# A helix and a strand against a cation efflux protein domain

The starting design is a 65-residue minibinder that lays a helix and a strand against its target, the cytoplasmic domain-containing cation efflux protein of Micrococcaceae. Every structure and binding effect here is a model's prediction, not an experimental finding.

Target sequence: METETIARAAQQAAQHSSEISDAEIRISGSAQHPVLYARYTLRVEARALDGMNLIRETLIPDLEQALGAQFVEKHISIDFLPKKAEPSNKITLSV

Starting design: SLVTVTFLNKGAYKDEPHREVLEAFKQMAAEAKARAEREDIAYTIVIEPRGNRLTMSYKQVPLNQ

A model of the two together, with the target as the first chain:
Amino acid sequence: METETIARAAQQAAQHSSEISDAEIRISGSAQHPVLYARYTLRVEARALDGMNLIRETLIPDLEQALGAQFVEKHISIDFLPKKAEPSNKITLSV
Amino acid sequence: SLVTVTFLNKGAYKDEPHREVLEAFKQMAAEAKARAEREDIAYTIVIEPRGNRLTMSYKQVPLNQ
Repeated sequence: METETIARAAQQAAQHSSEISDAEIRISGSAQHPVLYARYTLRVEARALDGMNLIRETLIPDLEQALGAQFVEKHISIDFLPKKAEPSNKITLSV
Repeated sequence: SLVTVTFLNKGAYKDEPHREVLEAFKQMAAEAKARAEREDIAYTIVIEPRGNRLTMSYKQVPLNQ
């Protein structure tokens, strides 16, 4: 199975979860020295620990299983959704 | 030690979501250490905060280099 197909399937699997809103996965290197670049965006309303557990226990192992090899390098980036600046309550009417 | 872990920018972010991800990365580093002991594999692990992004990089290193 080609690495682009594996990466695309892994992106889709991550995005079906309730913990991860976006994923970008790229596999590079060679068959003997495969390298993972994975960026996951965690939903602010989910527990970050639950998202990280999914990545660690399921998503990355599934990538290695589909590849048939372990990555010799992994670059895992976690993005947080920026909270929209909430309207400032500096004009507090009743305190 | 077969595993070296480096935290770049030691002033780690105080925000709670960053702290939870950092703790998960520490657990992943602990798992890499256990694997290194079982399989005689050396790793270099770097954890780097960059704005709203936290990155963990694993590199397997050759022994005797």

The binder's third strand runs beside target residues V72 to F80, joined to them by backbone hydrogen bonds. Its first helix rests V21, A24 and F25 on a hydrophobic patch made by the target's M52, I78 and F80. Polar contacts flank that patch, with binder E20 reaching the backbone of target A48, E31 pairing with target R56, and R35 hydrogen-bonding to target Q70.

Each round mutates the template, meaning the best design so far, and is judged against it.

## The helix face

Would ordering V21L/F25K/E31R/S57I give me a better binder than the starting design? No, a far worse one is predicted, and the model cannot place it reliably. Binder V21 and F25 normally cover target M52 and I78, so F25K puts a charge on a greasy surface. E31R sets a positive residue opposite target R56, and S57I gives up a hydrogen bond to target H75. The charge changes look suspect, but the four mutations cannot be separated.

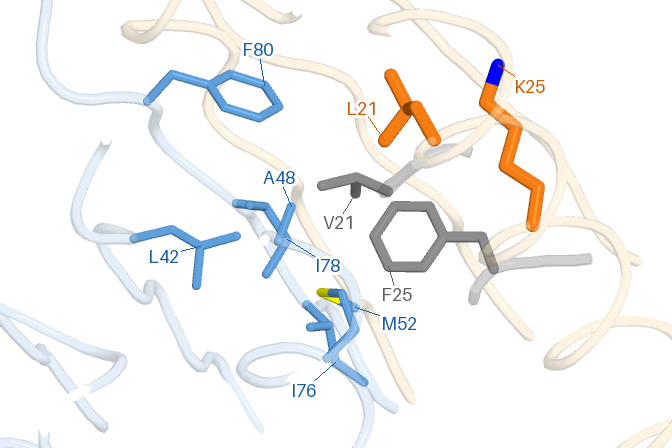
V21L and F25K overlaid on the earlier pose near target M52, I78 and F80, with old side chains gray, new ones orange and target residues blue. Here and below, any dashes link polar atoms that lie close in one sampled model; the text follows the consensus of the predictions, so the two can differ.

Does A24L improve complementarity with the target? No, predicted binding worsens, and the binder's position becomes uncertain. In the template, this helix alanine lies against target M52. Leucine is hydrophobic too but much larger, so the likely problem is a lack of room.

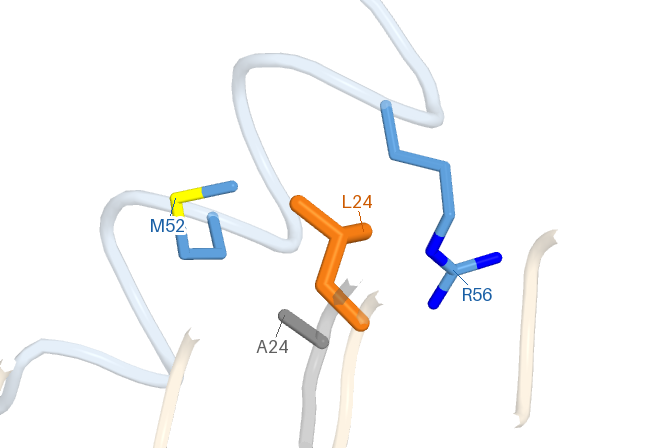
A24L overlaid on the earlier pose, beside target M52 and R56.

Does E16K/P17A leave the target more firmly bound? No, about as firmly, according to the model. Binder position 16 makes no lasting contact with either charge, and alanine at 17 touches target F80 as proline does. The beginning of the helix seems tolerant, and the template stays as it is.

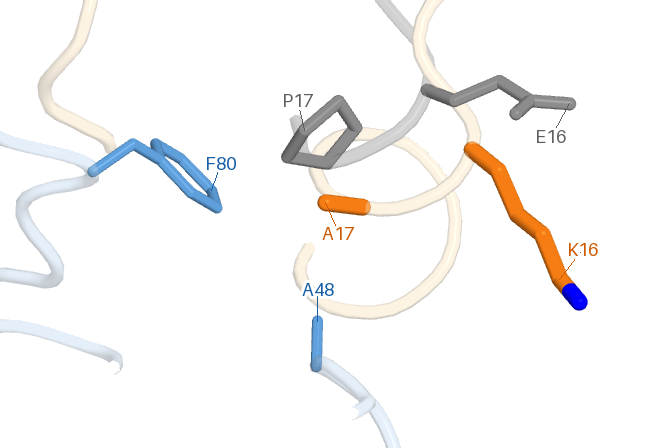
P17A and E16K, with target A48 and F80.

What happens to predicted affinity with E20Y/E31H/R35A/M56R? It falls steeply, and no trustworthy complex emerges. The helix mutations replace the side chains that bond to the target's A48 backbone, R56 and Q70. M56R adds a charge at a strand position whose backbone pairs with target I76. Disturbing so many anchors could explain the fall, though no single mutation can be blamed.

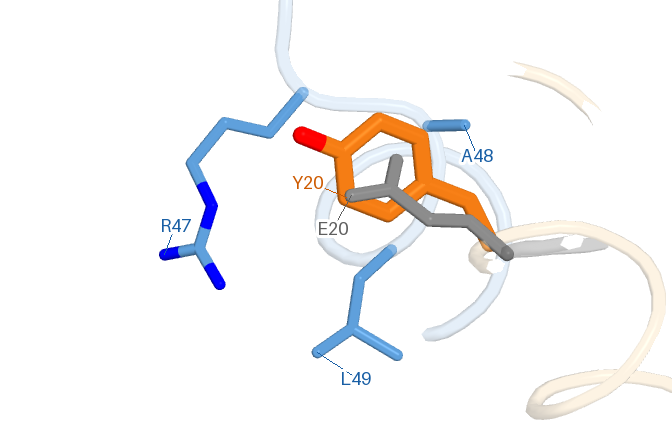
E20Y overlaid on the earlier pose, near target R47, A48 and L49.

## The strand and the helix beside it

Would T55M be a better binder to order? Yes, the prediction is better, and this becomes the template. In the binder's strand, threonine both touches and hydrogen-bonds to target S77, while methionine only touches it. Binder E20 also stops leaning on target A48, R53 leaves target S77, and N52 loses its backbone-to-backbone bond with target F80. These losses do not explain the gain.

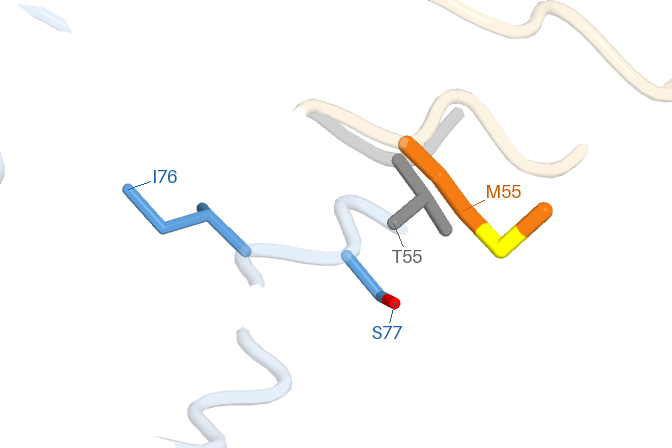
T55M, next to target I76 and S77.

Does E20K make for a better fit? No, modelled binding worsens. The template's glutamate accepts hydrogen bonds from the backbone of target A48 and L49, and rests against L49. Lysine instead bonds to the backbone of target A46 and touches A48, while binder P17 picks up target E45. Backbone NH groups at the start of a helix generally welcome a negative side chain, which probably makes lysine a poor substitute.

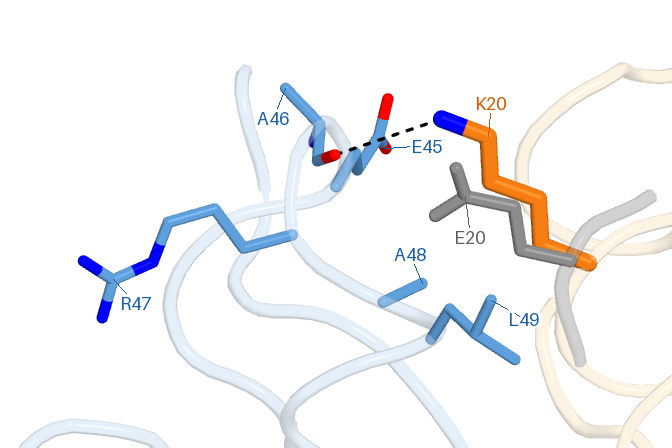
E20K, with target residues E45 through L49.

Is the target held more firmly after M28E/M55T/S57I/Q60E? No, much less firmly in the prediction, which settles on no dependable arrangement. Binder M28 lies against target R56, and glutamate sacrifices much of its nonpolar surface. Along the strand, M55T undoes the earlier gain, S57I removes the hydrogen bond to target H75, and Q60E adds a charge beside target V72. Their individual costs are unknown.

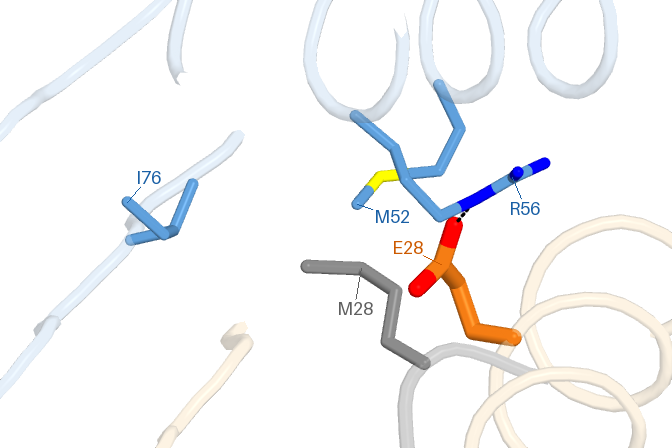
M28E overlaid on the earlier pose, near target M52, R56 and I76.

How does predicted affinity respond to K59R? It falls. The strand's lysine touches target E73, and arginine keeps that contact while adding a salt bridge. Binder E20 also gains contact with target A48, and F25 and M28 with target I76. The contacts look favorable and leave the decline unexplained.

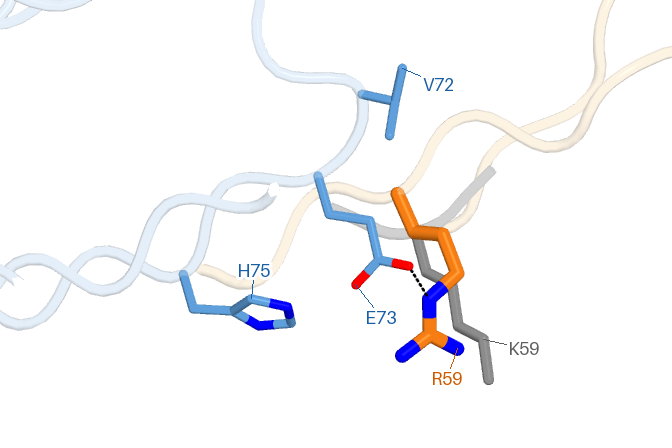
K59R near target V72, E73 and H75, with the old binder overlaid on the new pose.

## The loop and the far end of the helix

Would I get a better binder by ordering R35S/N52S? No, the model expects a worse one. Serine at binder position 35 loses arginine's hydrogen bond to target Q70. In the loop before the strand, serine at 52 only grazes target I78 and F80, whereas asparagine bonds to the F80 backbone. Both replacements may be too short, and new contacts with target A48 and I76 apparently do not compensate.

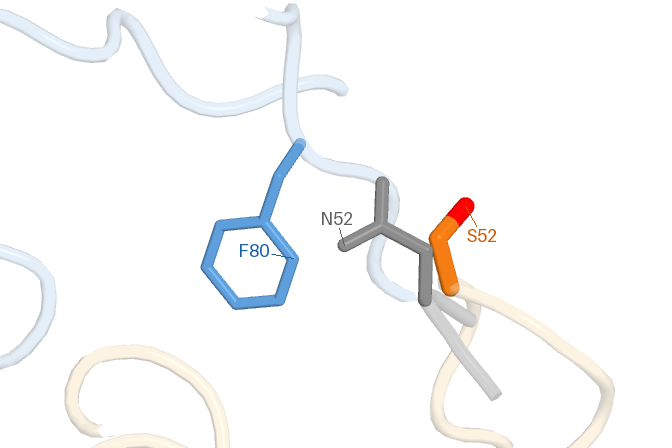
N52S, beside target F80.

Does F25Y/R35Q improve complementarity? No, computed binding is far worse, with no clear placement on the target. Tyrosine brings a hydroxyl to the place where binder F25 meets target M52 and I78, and burying that group without a partner would be costly. Glutamine shortens the side chain that reaches target Q70. Either mutation, or both, could be responsible.

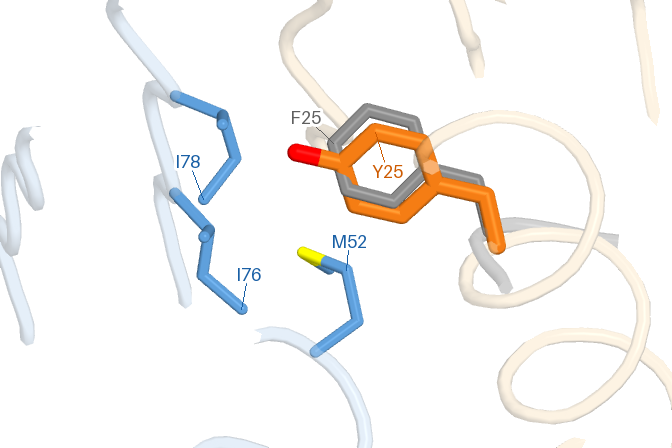
F25Y overlaid on the earlier pose, among target M52, I76 and I78.

Does N52Y tighten the hold on the target? No, the predicted hold is much weaker. The binder's loop trades its hydrogen bond to the backbone of target F80 for contact between tyrosine and target L81. Other contacts appear, including a salt bridge from binder K59 to target E73, yet the design still suffers. A bulky ring may sit poorly where the strand pairing begins.

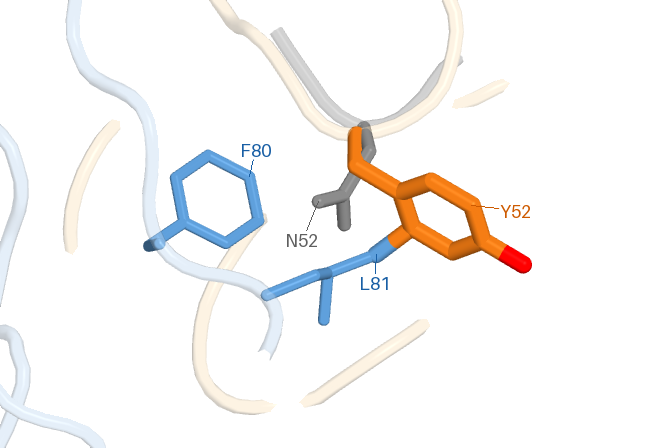
N52Y, with target F80 and L81.

Which way does E39D move predicted affinity? It moves down. Glutamate at this end of the binder's helix only brushes target Q70, and the shorter aspartate keeps no regular contact. The binder also shifts, regaining the contacts that T55M had cost. So faint a lost contact hardly explains the result, though the shift may matter.

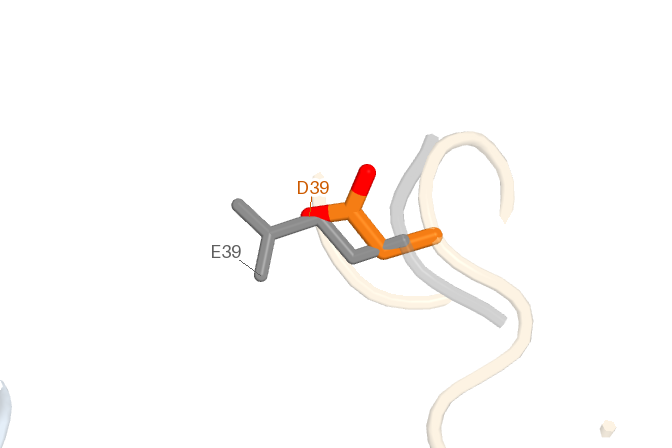
E39D, with the old binder overlaid on the new pose and no target residue near enough to draw.

## Along the paired strands

Would ordering E31D/M55T/S57V/Y58Q give me a better binder? Yes, a better one is predicted, and all four mutations enter the template. Binder D31 preserves the salt bridge to target R56, and the restored T55 hydrogen-bonds to target S77 again. V57 rests against target H75 in place of serine's hydrogen bond. Q58 keeps the backbone bond to target K74 without tyrosine's side-chain contact.

Elsewhere, binder E20, F25 and Q27 gain contact with target A48, I76 and R56, respectively. Valine and threonine both favor strands, which might help, but no mutation earns individual credit. Methionine at 55 is evidently dispensable in this combination.

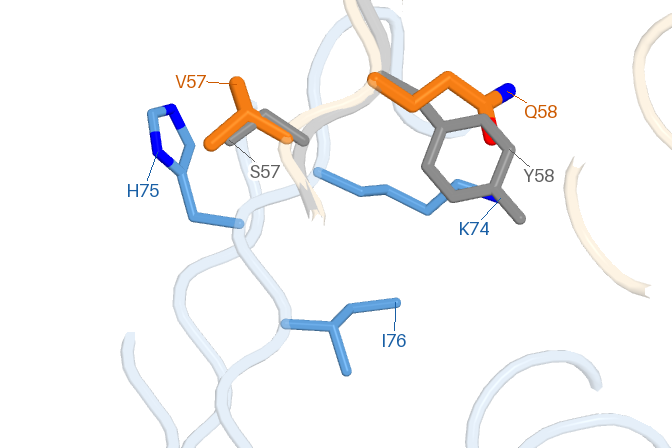
Y58Q and S57V, alongside target K74, H75 and I76.

Does Q58D improve the match with the target? No, predicted binding worsens. Aspartate retains glutamine's backbone bond to target K74 and adds a salt bridge, another hydrogen bond and close contact with that lysine. Meanwhile, binder R35 stops resting against target Q70. That loss, or aspartate's generally poor fit in strands, may outweigh the attractive charge pair.

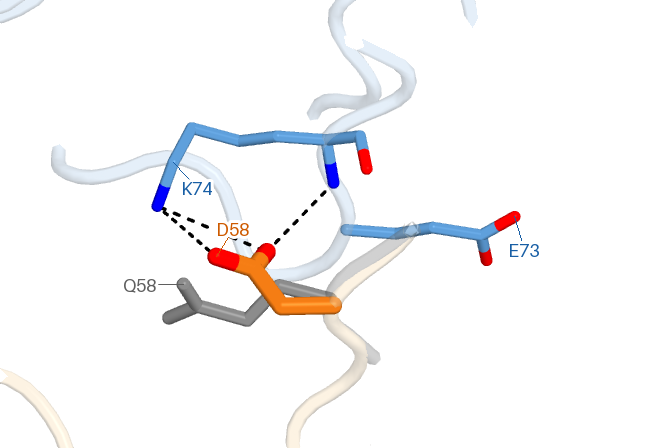
Q58D, beside target E73 and K74.

Is the target bound more firmly with E20N/N52F? No, the model has it less firmly bound. Asparagine at binder position 20 merely skims target E45, A48 and L49, losing glutamate's hydrogen bonds to the A48 and L49 backbone. Phenylalanine at 52 keeps the backbone pairing with target F80, and binder P17 gains target E45. The lost bonds are a plausible cause, consistent with E20K, but the loop mutation may contribute.

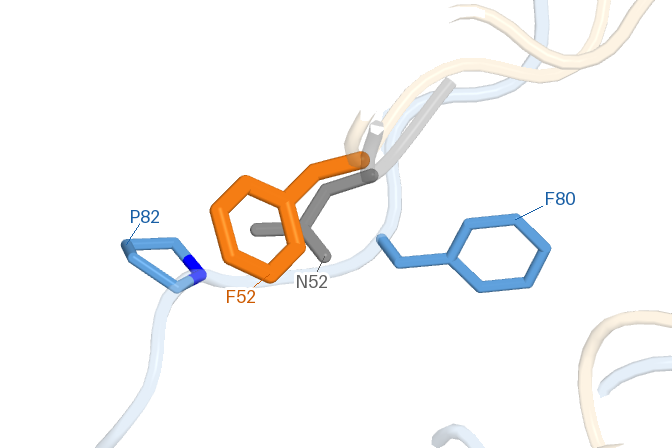
N52F, near target F80 and P82.

What does L54H/K59R do to predicted affinity? It rises, and the pair is kept. Like leucine, histidine at binder position 54 bonds through its backbone to target I78 and touches target F80. Arginine at 59 adds a salt bridge to its contact with target E73. K59R alone was unfavorable on an earlier template, so the gain could come from histidine, the pairing or the changed background.

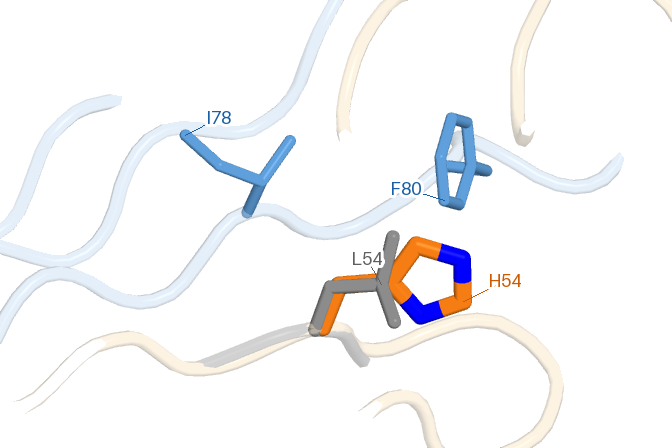
L54H, next to target I78 and F80.

## What this target wants

The best design overall is the one that adds L54H/K59R. It differs from the start by E31D/L54H/S57V/Y58Q/K59R and is predicted to bind far better, with a confidently modelled interface.

Final design: SLVTVTFLNKGAYKDEPHREVLEAFKQMAADAKARAEREDIAYTIVIEPRGNRHTMVQRQVPLNQ

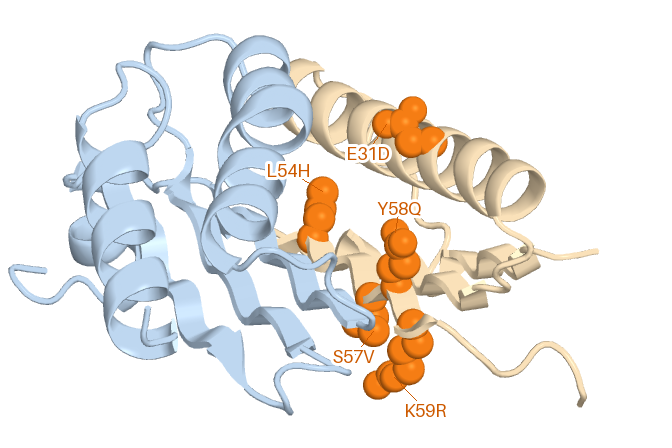
The whole final complex, with the target pale blue, the binder pale orange and side chains that differ from the start as orange spheres.

The predictions favor a hydrophobic helix face over target M52, I78 and F80, supplied by binder V21, a small A24 and an aromatic F25, with M28 against target R56. Around it, they favor glutamate at 20 for the target's A48 and L49 backbone and its R47, an acidic residue at 31 for target R56, and arginine at 35 for target Q70. Much of this support comes from grouped mutations.

They also favor continuous backbone pairing from binder N52, H54, M56, Q58 and Q60 to target F80, I78, I76, K74 and V72. Asparagine is the preferred residue among those tried at 52. Between these positions, the best design sets R53 against target D79, V57 against target H75 and R59 against target E73.

The predictions discourage bulk at binder position 24, lysine at 20, tyrosine at 52, aspartate at 39 or 58 and, less certainly, polar groups at 25. An extra salt bridge is not enough to recommend a mutation, since both single mutations that introduce one at their own position lower predicted affinity.